# Fitting a Nanobody to a Helical Surface

A lone phenylalanine stands among the charged, polar and aliphatic side chains of a helical surface on our target, a DksA/TraR C4-type zinc finger domain-containing protein from Actinomycetes. The binder is a nanobody of 124 residues.

Target sequence: MTSTVQDPIDLLRTSLEEQFQRSTDQLAELTVRSRQRSHGGYDHDTLAALIASARQAVSDTAHALRRMAEGSYGSCERCTADISLQRLEILPHARFCVPCQRRQTG

Starting nanobody: EVQLLESGGGEVQPGGSLRLSCAASGFTESHLMMSWYRQAPGKQREWVSTIYKNIGEDYAESVKGRFTISRDNAKNTLYLQMSSLRAEDTAVYYCATFVFSRRRRPGRGQSGYWGQGTLVTVKP

A model of the two together, with the target as the first chain:
């Protein structure tokens, strides 16, 4: 048996772990900038938006990683159908299948 | 090796409070996520709460508003403050953590560490 082929779930986990690490680092950096006199060169509204985006990324990636540990990753949280691998490869933190996601957004 | 030791379990009256602790040792890098799980007699282990790097936390719907997770990074200790306890909260409580790995390893469960558990009993 060869061990050179990566399991798709292992690749997704590695991607999520990297995204989680980057997002937590970014959130920490932006928080420091928010306390500086110049805000690190950002205006107030831009900095607030960046912090909100980083916080959302931390939450999304943490949620996906927890589901991997529980064994529920890859199942739609609304209808329980499998989320396609193609969707997960594009959006590793996806919580809903495409039909359920469209209902959420309209 | 990462080792996790839960403590703080015991008997309590309905409506009472308890604080669980999980002492962690053997870390060589920061763990990004630490969790509490519980297992009632005859049931599957269920997720209770997760904290990530002291910057956020999530709770199972059944414990929201009653339980608070926290972490003391200096002591490398995870806490679960439980209040308004109910009979259905009776379970063995486990702490768990994930370790980020730079090397792929085949096999089940390679990303997580679990403690031995501490029993919480809410008297009827």
């Amino acid at each position: 048996m060869t061990s050179t082929v990566q399991d798709p779930i292992d690749l997704l986990r590695t991607s999520l772990e990297e995204q989680f690490q980057r997002s937590t680092d970014q959130l920490a950096e932006l928080t420091v900038r928010s306390r500086q006199r110049s805000h690190g060169g950002y205006d107030h509204d831009t900095l607030a938006a960046l912090i909100a985006s980083a916080r959302q990324a931390v939450s999304d990636t943490a949620h996906a990683l927890r589901r991997m540990a529980e064994g529920s990753y890859g199942s739609c949280e609304r209808c329980t159908a499998d989320i396609s691998l193609q969707r997960l490869e594009i959006l590793p933190h996806a919580r809903f299948c495409v039909p359920c996601q469209r209902r959420q957004t309209g | 090796e990462v080792q996790l030791l839960e403590s703080g379990g015991g008997e309590v009256q309905p409506g009472g409070s308890l604080r669980l602790s999980c002492a962690a040792s053997g870390f060589t890098e920061s763990h990004l996520m630490m969790s509490w799980y519980r297992q009632a007699p005859g049931k599957q282990r269920e997720w209770v709460s997760t904290i990530y790097k002291n910057i956020g936390e999530d709770y199972a719907e059944s414990v929201k508003g009653r339980f608070t997770i926290s972490r003391d990074n200096a002591k490398n200790t995870l806490y679960l403050q439980m209040s308004s306890l109910r009979a259905e909260d009776t379970a063995v409580y486990y702490c768990a953590t994930f370790v980020f790995s730079r090397r792929r390893r085949p096999g089940r469960g390679q990303s997580g560490y679990w403690g031995q558990g501490t029993l919480v009993t809410v008297k009827p």

Every structure here is predicted, and every verdict on binding is computed from those models rather than measured. Each round makes a mutation in the incumbent, the best binder so far. Residues belong to the binder unless marked as the target's, and numbering is sequential, following no antibody scheme.

## Round 1

Problem: With isoleucine in place of Thr50, in CDR2, is the nanobody predicted to bind the target better or worse than the incumbent?

Solution: Worse, by prediction. A small hydrophobic group replaces the hydroxyl, but neither design docks reliably, so contacts cannot explain the loss.

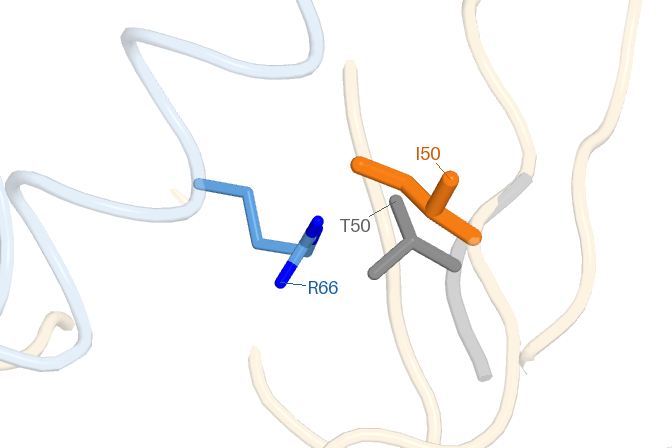
Isoleucine in place of Thr50 is shown with target Arg66, the old side chain gray, the new one orange and the target blue. Throughout, dashed lines are the polar contacts of just the one model drawn; only those that persist from model to model count as bonds in the text.

## Round 2

Problem: Would tryptophan in place of Ile55, in CDR2, make a stronger or weaker candidate?

Solution: Neither; the models rate it about equivalent. Even with a large aromatic here, the nanobody's placement stays uncertain.

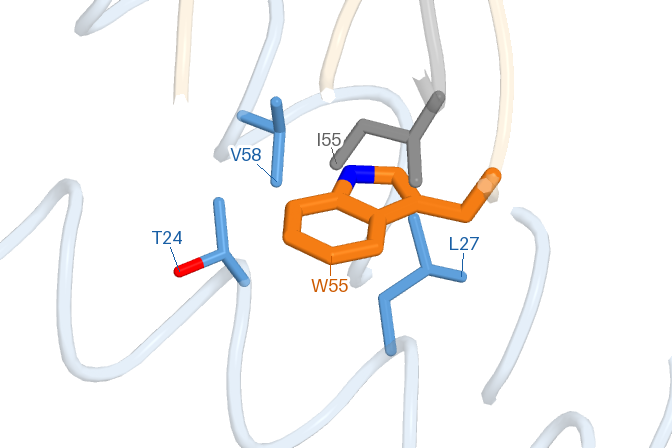
Tryptophan in place of Ile55 appears with target Thr24, Leu27 and Val58.

## Round 3

Problem: What happens to modelled affinity with leucine in place of Arg104, in CDR3?

Solution: Predicted affinity holds steady. Removing the positive charge yields no dependable binding mode.

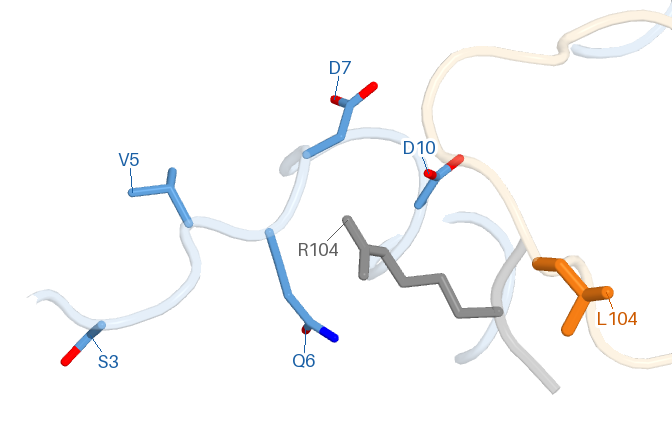
Leucine in place of Arg104 appears with target Gln6, Asp7 and Asp10.

## Round 4

Problem: How does leucine in place of Phe100, in CDR3, stack up against the incumbent?

Solution: Roughly level, as computed. The side chain becomes smaller but stays hydrophobic, and the complex remains poorly defined.

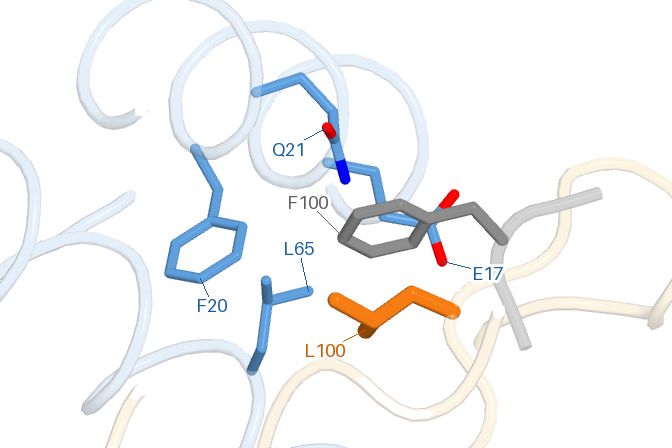
Leucine in place of Phe100 appears with target Glu17, Phe20, Gln21 and Leu65.

## Round 5

Problem: Would a variant with glutamine in place of Ser111, in CDR3, be expected to bind better or worse than the incumbent?

Solution: Neither; predicted binding is about the same. One polar group replaces another without settling where the binder sits.

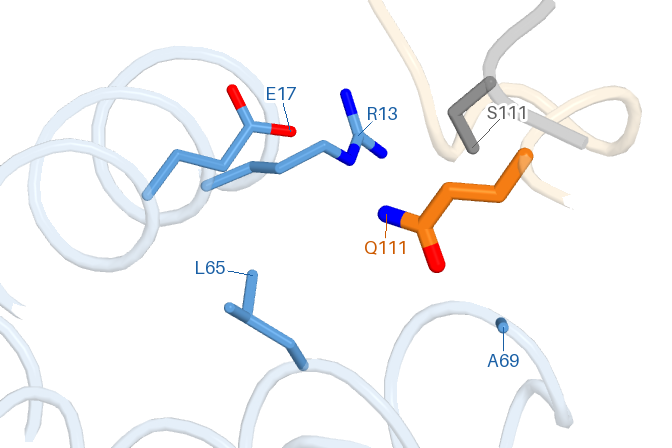
Glutamine in place of Ser111 appears with target Arg13, Glu17, Leu65 and Ala69.

## Round 6

Problem: Would tryptophan in place of Thr50 make a stronger or weaker candidate?

Solution: Neither; it seems equivalent in the models. With no trustworthy pose, it is unclear why this bulky ring is tolerated when isoleucine is not.

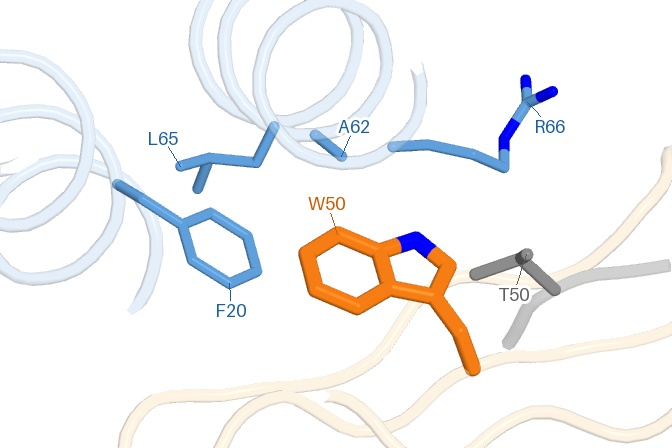
Tryptophan in place of Thr50 appears with target Phe20, Ala62, Leu65 and Arg66.

## Round 7

Problem: What happens to computed affinity with tryptophan in place of Met33, in CDR1?

Solution: Predicted affinity falls. A rigid ring may fit less easily than flexible methionine, though no reliable contacts support that guess.

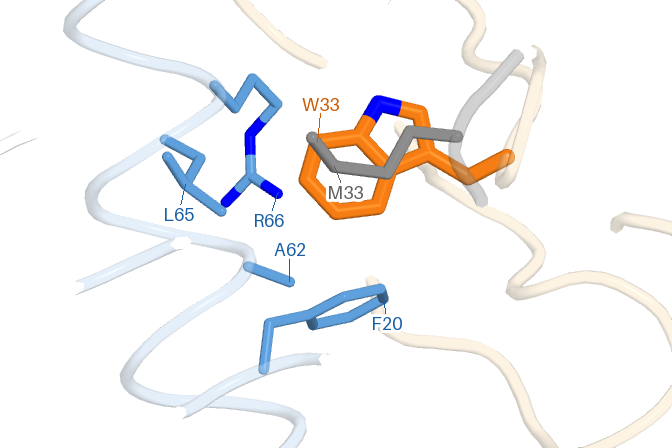
Tryptophan in place of Met33 appears with target Phe20, Ala62, Leu65 and Arg66.

## Round 8

Problem: How does valine in place of Thr50 stack up against the incumbent?

Solution: Behind it, by prediction. Valine keeps threonine's shape without its hydroxyl, but the docking is too uncertain to supply a reason. The starting design remains the incumbent.

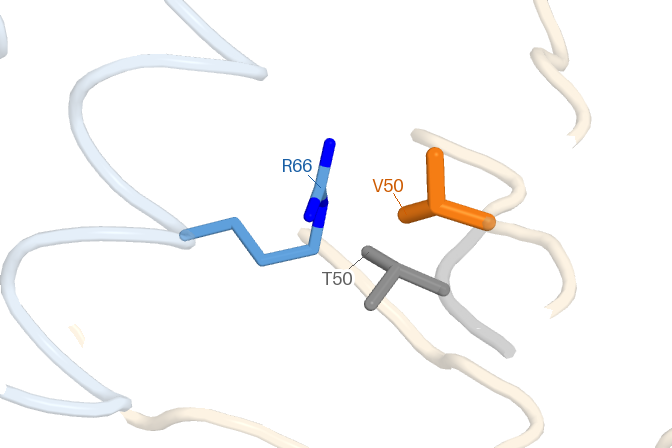
Valine in place of Thr50 appears with target Arg66.

## Round 9

Problem: With tyrosine in place of Gly56, in CDR2, is the nanobody computed to bind better or worse than the incumbent?

Solution: Far better, the models predict. The previously unsettled nanobody now has a defined pose, with Tyr56 lying against target Val58, Ser59 and Ala62. Glycine has no side chain to offer, whereas a broad ring can cover these small helical residues, which plausibly anchors the loop. This variant becomes the incumbent.

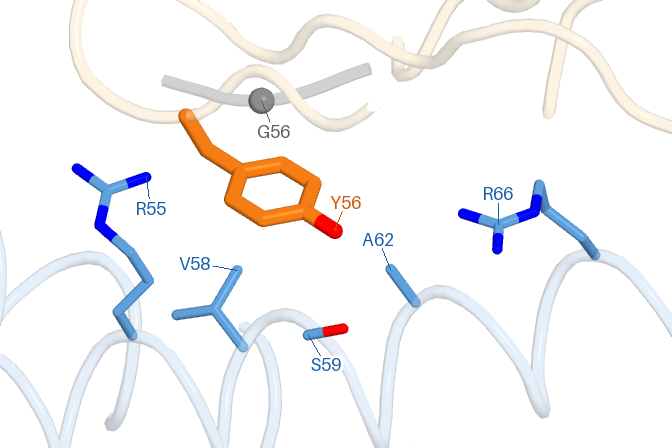
Tyrosine in place of Gly56 appears with target Arg55, Val58, Ser59, Ala62 and Arg66.

## Round 10

Problem: With Tyr56 present, would leucine in place of Arg104 make a stronger or weaker candidate?

Solution: Neither; it is computed to be about equivalent. Arg104 only grazes target Thr14 and leucine makes no lasting contact, suggesting a peripheral position.

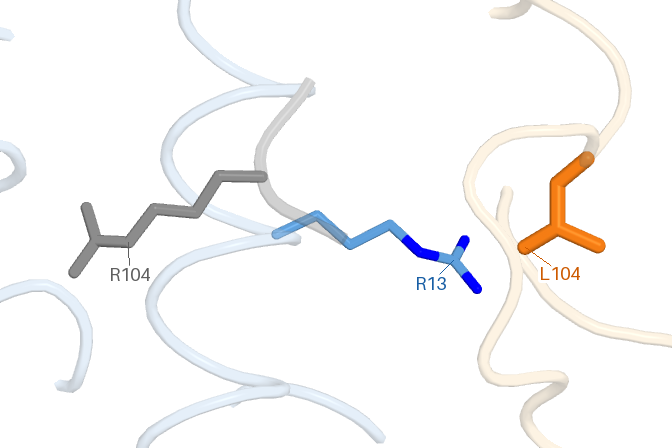
Leucine in place of Arg104 appears with target Arg13, the old binder overlaid on the new pose.

## Round 11

Problem: What happens to modelled affinity with aspartate in place of Thr50?

Solution: Predicted affinity falls. The hydrogen bond to target Arg66 becomes a salt bridge, but Tyr56 loses its packing against target Ala62, as does Phe98 against target Glu17 and Leu65. The new charge pair apparently costs more in surrounding fit than it returns.

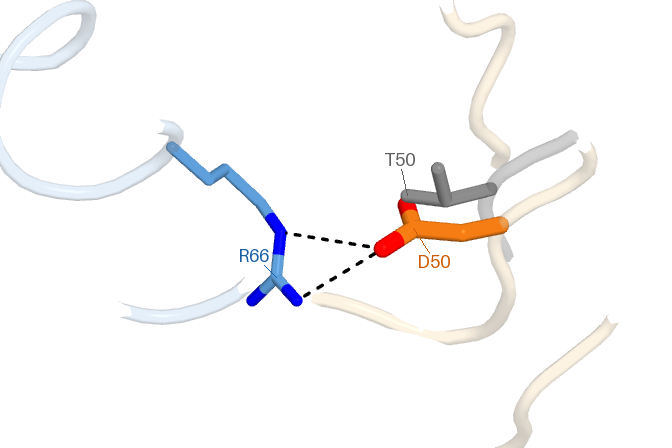
Aspartate in place of Thr50 appears with target Arg66.

## Round 12

Problem: How does phenylalanine in place of Ser111 stack up against the incumbent?

Solution: Ahead of it, as modelled. Serine's hydrogen bond to target Arg13 gives way to a ring resting on target Met68 and Ala69, although Phe100 leaves target Leu65. Covering this nonpolar patch probably outweighs those losses. Polar glutamine's lack of effect fits that reading, though that variant lacks Tyr56. Phe111 joins Tyr56 in the incumbent.

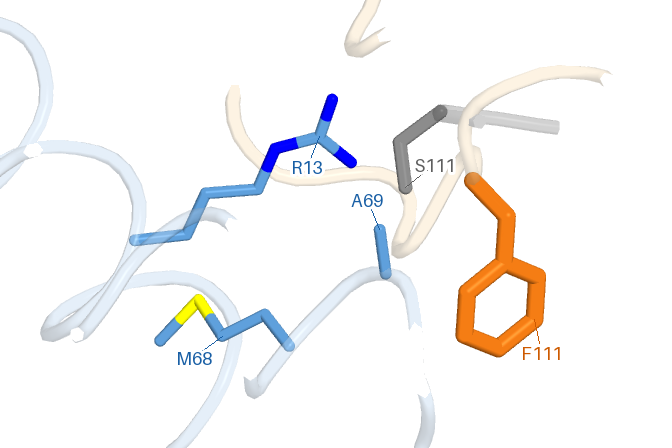
Phenylalanine in place of Ser111 appears with target Arg13, Met68 and Ala69.

## Round 13

Problem: Would a variant with phenylalanine in place of Gln110, in CDR3, be expected to bind better or worse than the incumbent?

Solution: Far worse, by prediction. Glutamine merely brushes target Arg13, while the ring presses against target Arg13, Met68 and Ala69, and Phe98 gains target Ala69. However, Met33 loses target Ala62, Tyr56 loses target Arg55, and Thr50 loses its hydrogen bond to target Arg66. Crowding the patch that Phe111 already covers may tilt the binder away from its other contacts.

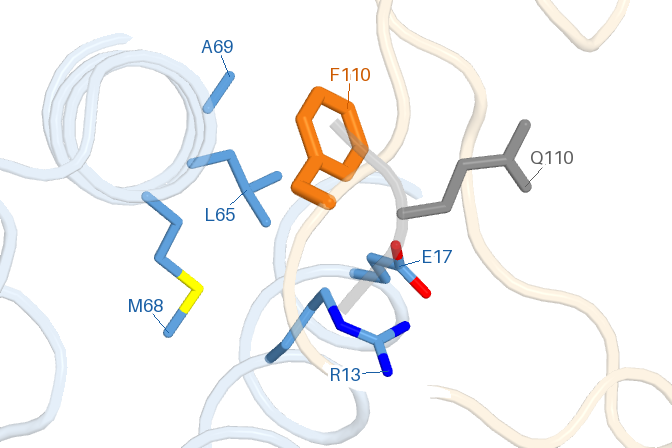
Phenylalanine in place of Gln110 appears with target Arg13, Met68 and Ala69.

## Round 14

Problem: Would arginine in place of Ser101, in CDR3, make a stronger or weaker candidate?

Solution: Neither; the prediction is about equivalent. Serine hydrogen-bonds to target Glu17 through backbone and side chain. Arginine keeps the backbone bond, forms salt bridges with target Asp10 and Glu17, and hydrogen-bonds to target Thr14 and the Asp10 backbone. Phe100 also regains target Leu65. Yet arginine lies against the like-charged target Arg13, and Asp58 loses its hydrogen bond to target Ser59, so gains and costs may cancel. Ser101 stays.

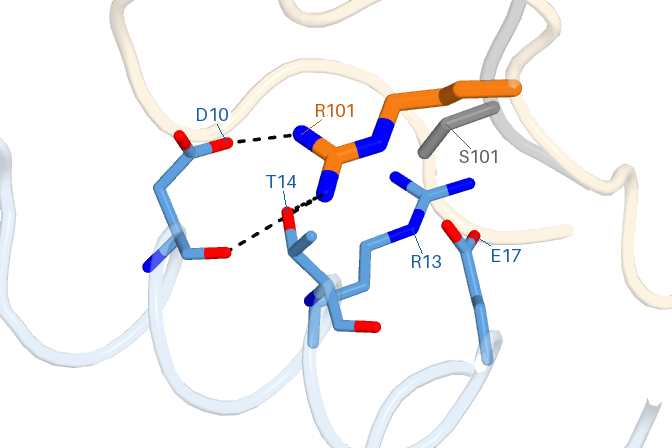
Arginine in place of Ser101 appears with target Asp10, Arg13, Thr14 and Glu17.

## Round 15

Problem: What happens to computed affinity with isoleucine in place of Glu57, in CDR2?

Solution: Predicted affinity falls sharply. The backbone hydrogen bond from Glu57 to target Arg55 vanishes, and isoleucine finds no stable partner. Thr50, Ile55 and Tyr56 also lose interactions with target Arg66, Ala28 and Arg55, respectively. A branched hydrophobe may reshape the loop, and it removes a negative charge near the target's arginines.

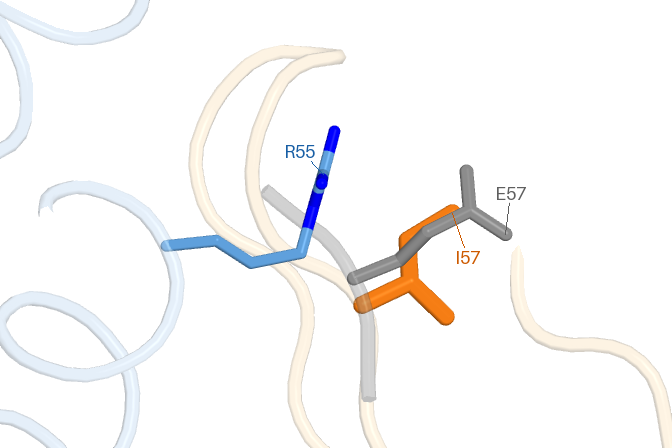
Isoleucine in place of Glu57 appears with target Arg55.

## Round 16

Problem: How does tyrosine in place of Pro106, in CDR3, stack up against the incumbent?

Solution: Behind it, as computed. Proline only skims target Thr14, tyrosine makes no persistent contact, and Asp58 loses its bond to target Ser59. Direct contacts explain little; perhaps proline's rigidity supports the loop.

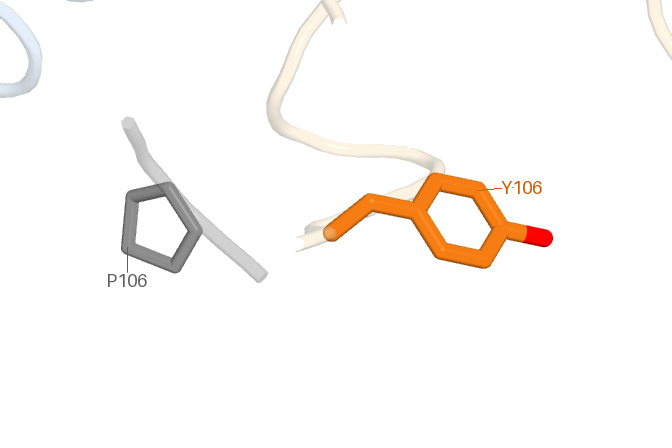
Tyrosine in place of Pro106 appears with the old binder overlaid on the new pose and no target residue near enough to draw.

## Round 17

Problem: With tyrosine in place of Phe98, in CDR3, is the nanobody predicted to bind better or worse than the incumbent?

Solution: Neither; expected binding is about the same. Either ring sits against target Glu17 and Leu65. Tyrosine trades packing on target Arg13 for hydrogen bonds to that residue and target Glu17, which may only repay the cost of stripping water from its hydroxyl. Phe98 stays.

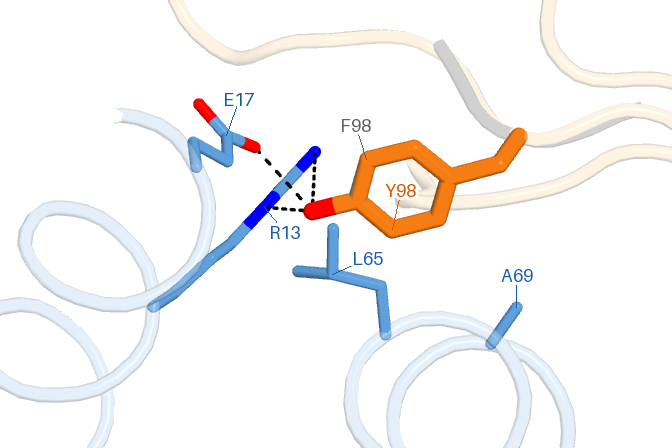
Tyrosine in place of Phe98 appears with target Arg13, Glu17, Leu65 and Ala69.

## Round 18

Problem: Would tyrosine in place of Ser101 make a stronger or weaker candidate?

Solution: Weaker, the models suggest. Hydrogen bonding to target Glu17 dwindles to a glancing touch, and Val99 loses its backbone bond to target Arg13, although Phe100 regains target Leu65. The ring seems unable to preserve this polar network.

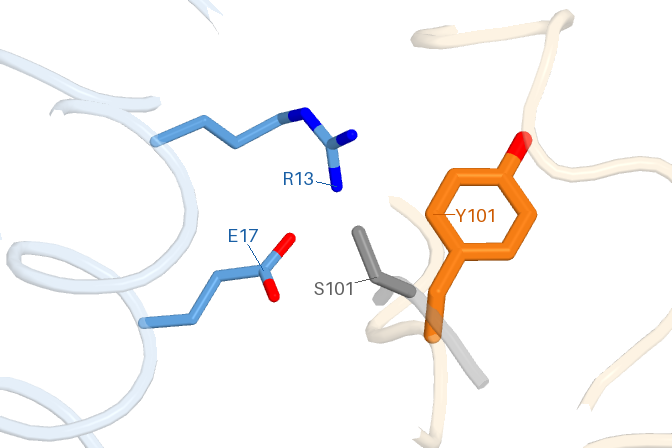
Tyrosine in place of Ser101 appears with target Arg13 and Glu17.

## Round 19

Problem: What happens to modelled affinity with glycine in place of Ser101?

Solution: Predicted affinity falls. Serine's hydrogen bonds give way to faint contact with target Arg13 and Glu17. In CDR2, Tyr56 and Glu57 lose their hold on target Arg55, and Asp58 its bond to target Ser59. Bonding to target Glu17 appears to matter more than size at position 101: serine and arginine manage it, while tyrosine and glycine do not.

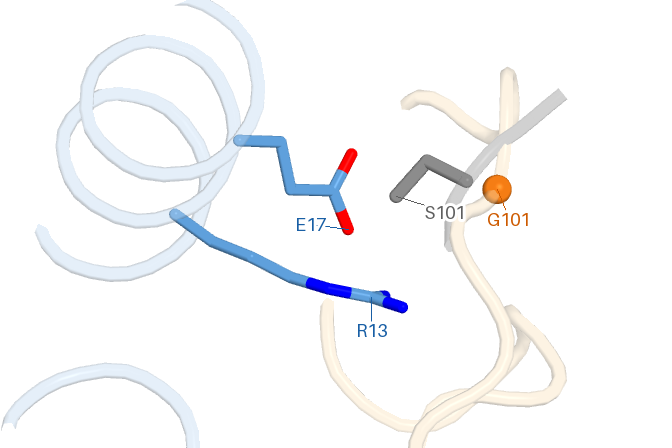
Glycine in place of Ser101 appears with target Arg13 and Glu17.

## What the predictions favor

The best design carries tyrosine in place of Gly56 and phenylalanine in place of Ser111. It is predicted to bind far better than the start, with a confidently modelled interface.

Final nanobody: EVQLLESGGGEVQPGGSLRLSCAASGFTESHLMMSWYRQAPGKQREWVSTIYKNIYEDYAESVKGRFTISRDNAKNTLYLQMSSLRAEDTAVYYCATFVFSRRRRPGRGQFGYWGQGTLVTVKP

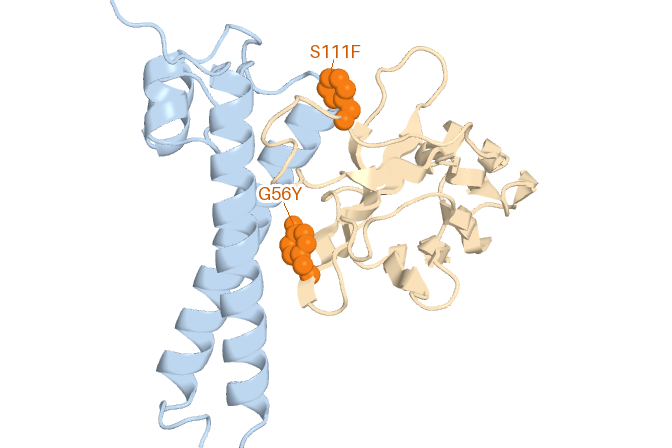
The whole final complex shows the target in pale blue, the binder in pale orange, and binder Tyr56 and Phe111 as orange spheres.

The predictions favor aromatic rings on separate, largely nonpolar patches: Tyr56 around target Val58 and Ala62, and Phe111 over target Met68 and Ala69. Between them, Met33, Tyr52 and Phe100 surround the site's phenylalanine, target Phe20, while either phenylalanine or tyrosine at 98 covers target Leu65. Framework Tyr37 and Trp47 meet target Glu70 and Arg66, respectively, though no round tests them.

The models also favor keeping the polar links: Thr50 to target Arg66, the Glu57 backbone to target Arg55, and a residue at 101 that hydrogen-bonds to target Glu17. They disfavor another phenylalanine at 110, isoleucine at 57, tyrosine at 106, tryptophan at 33, and aspartate, valine or isoleucine at 50. Above all, they suggest weighing each new contact against what it disturbs elsewhere on the interface.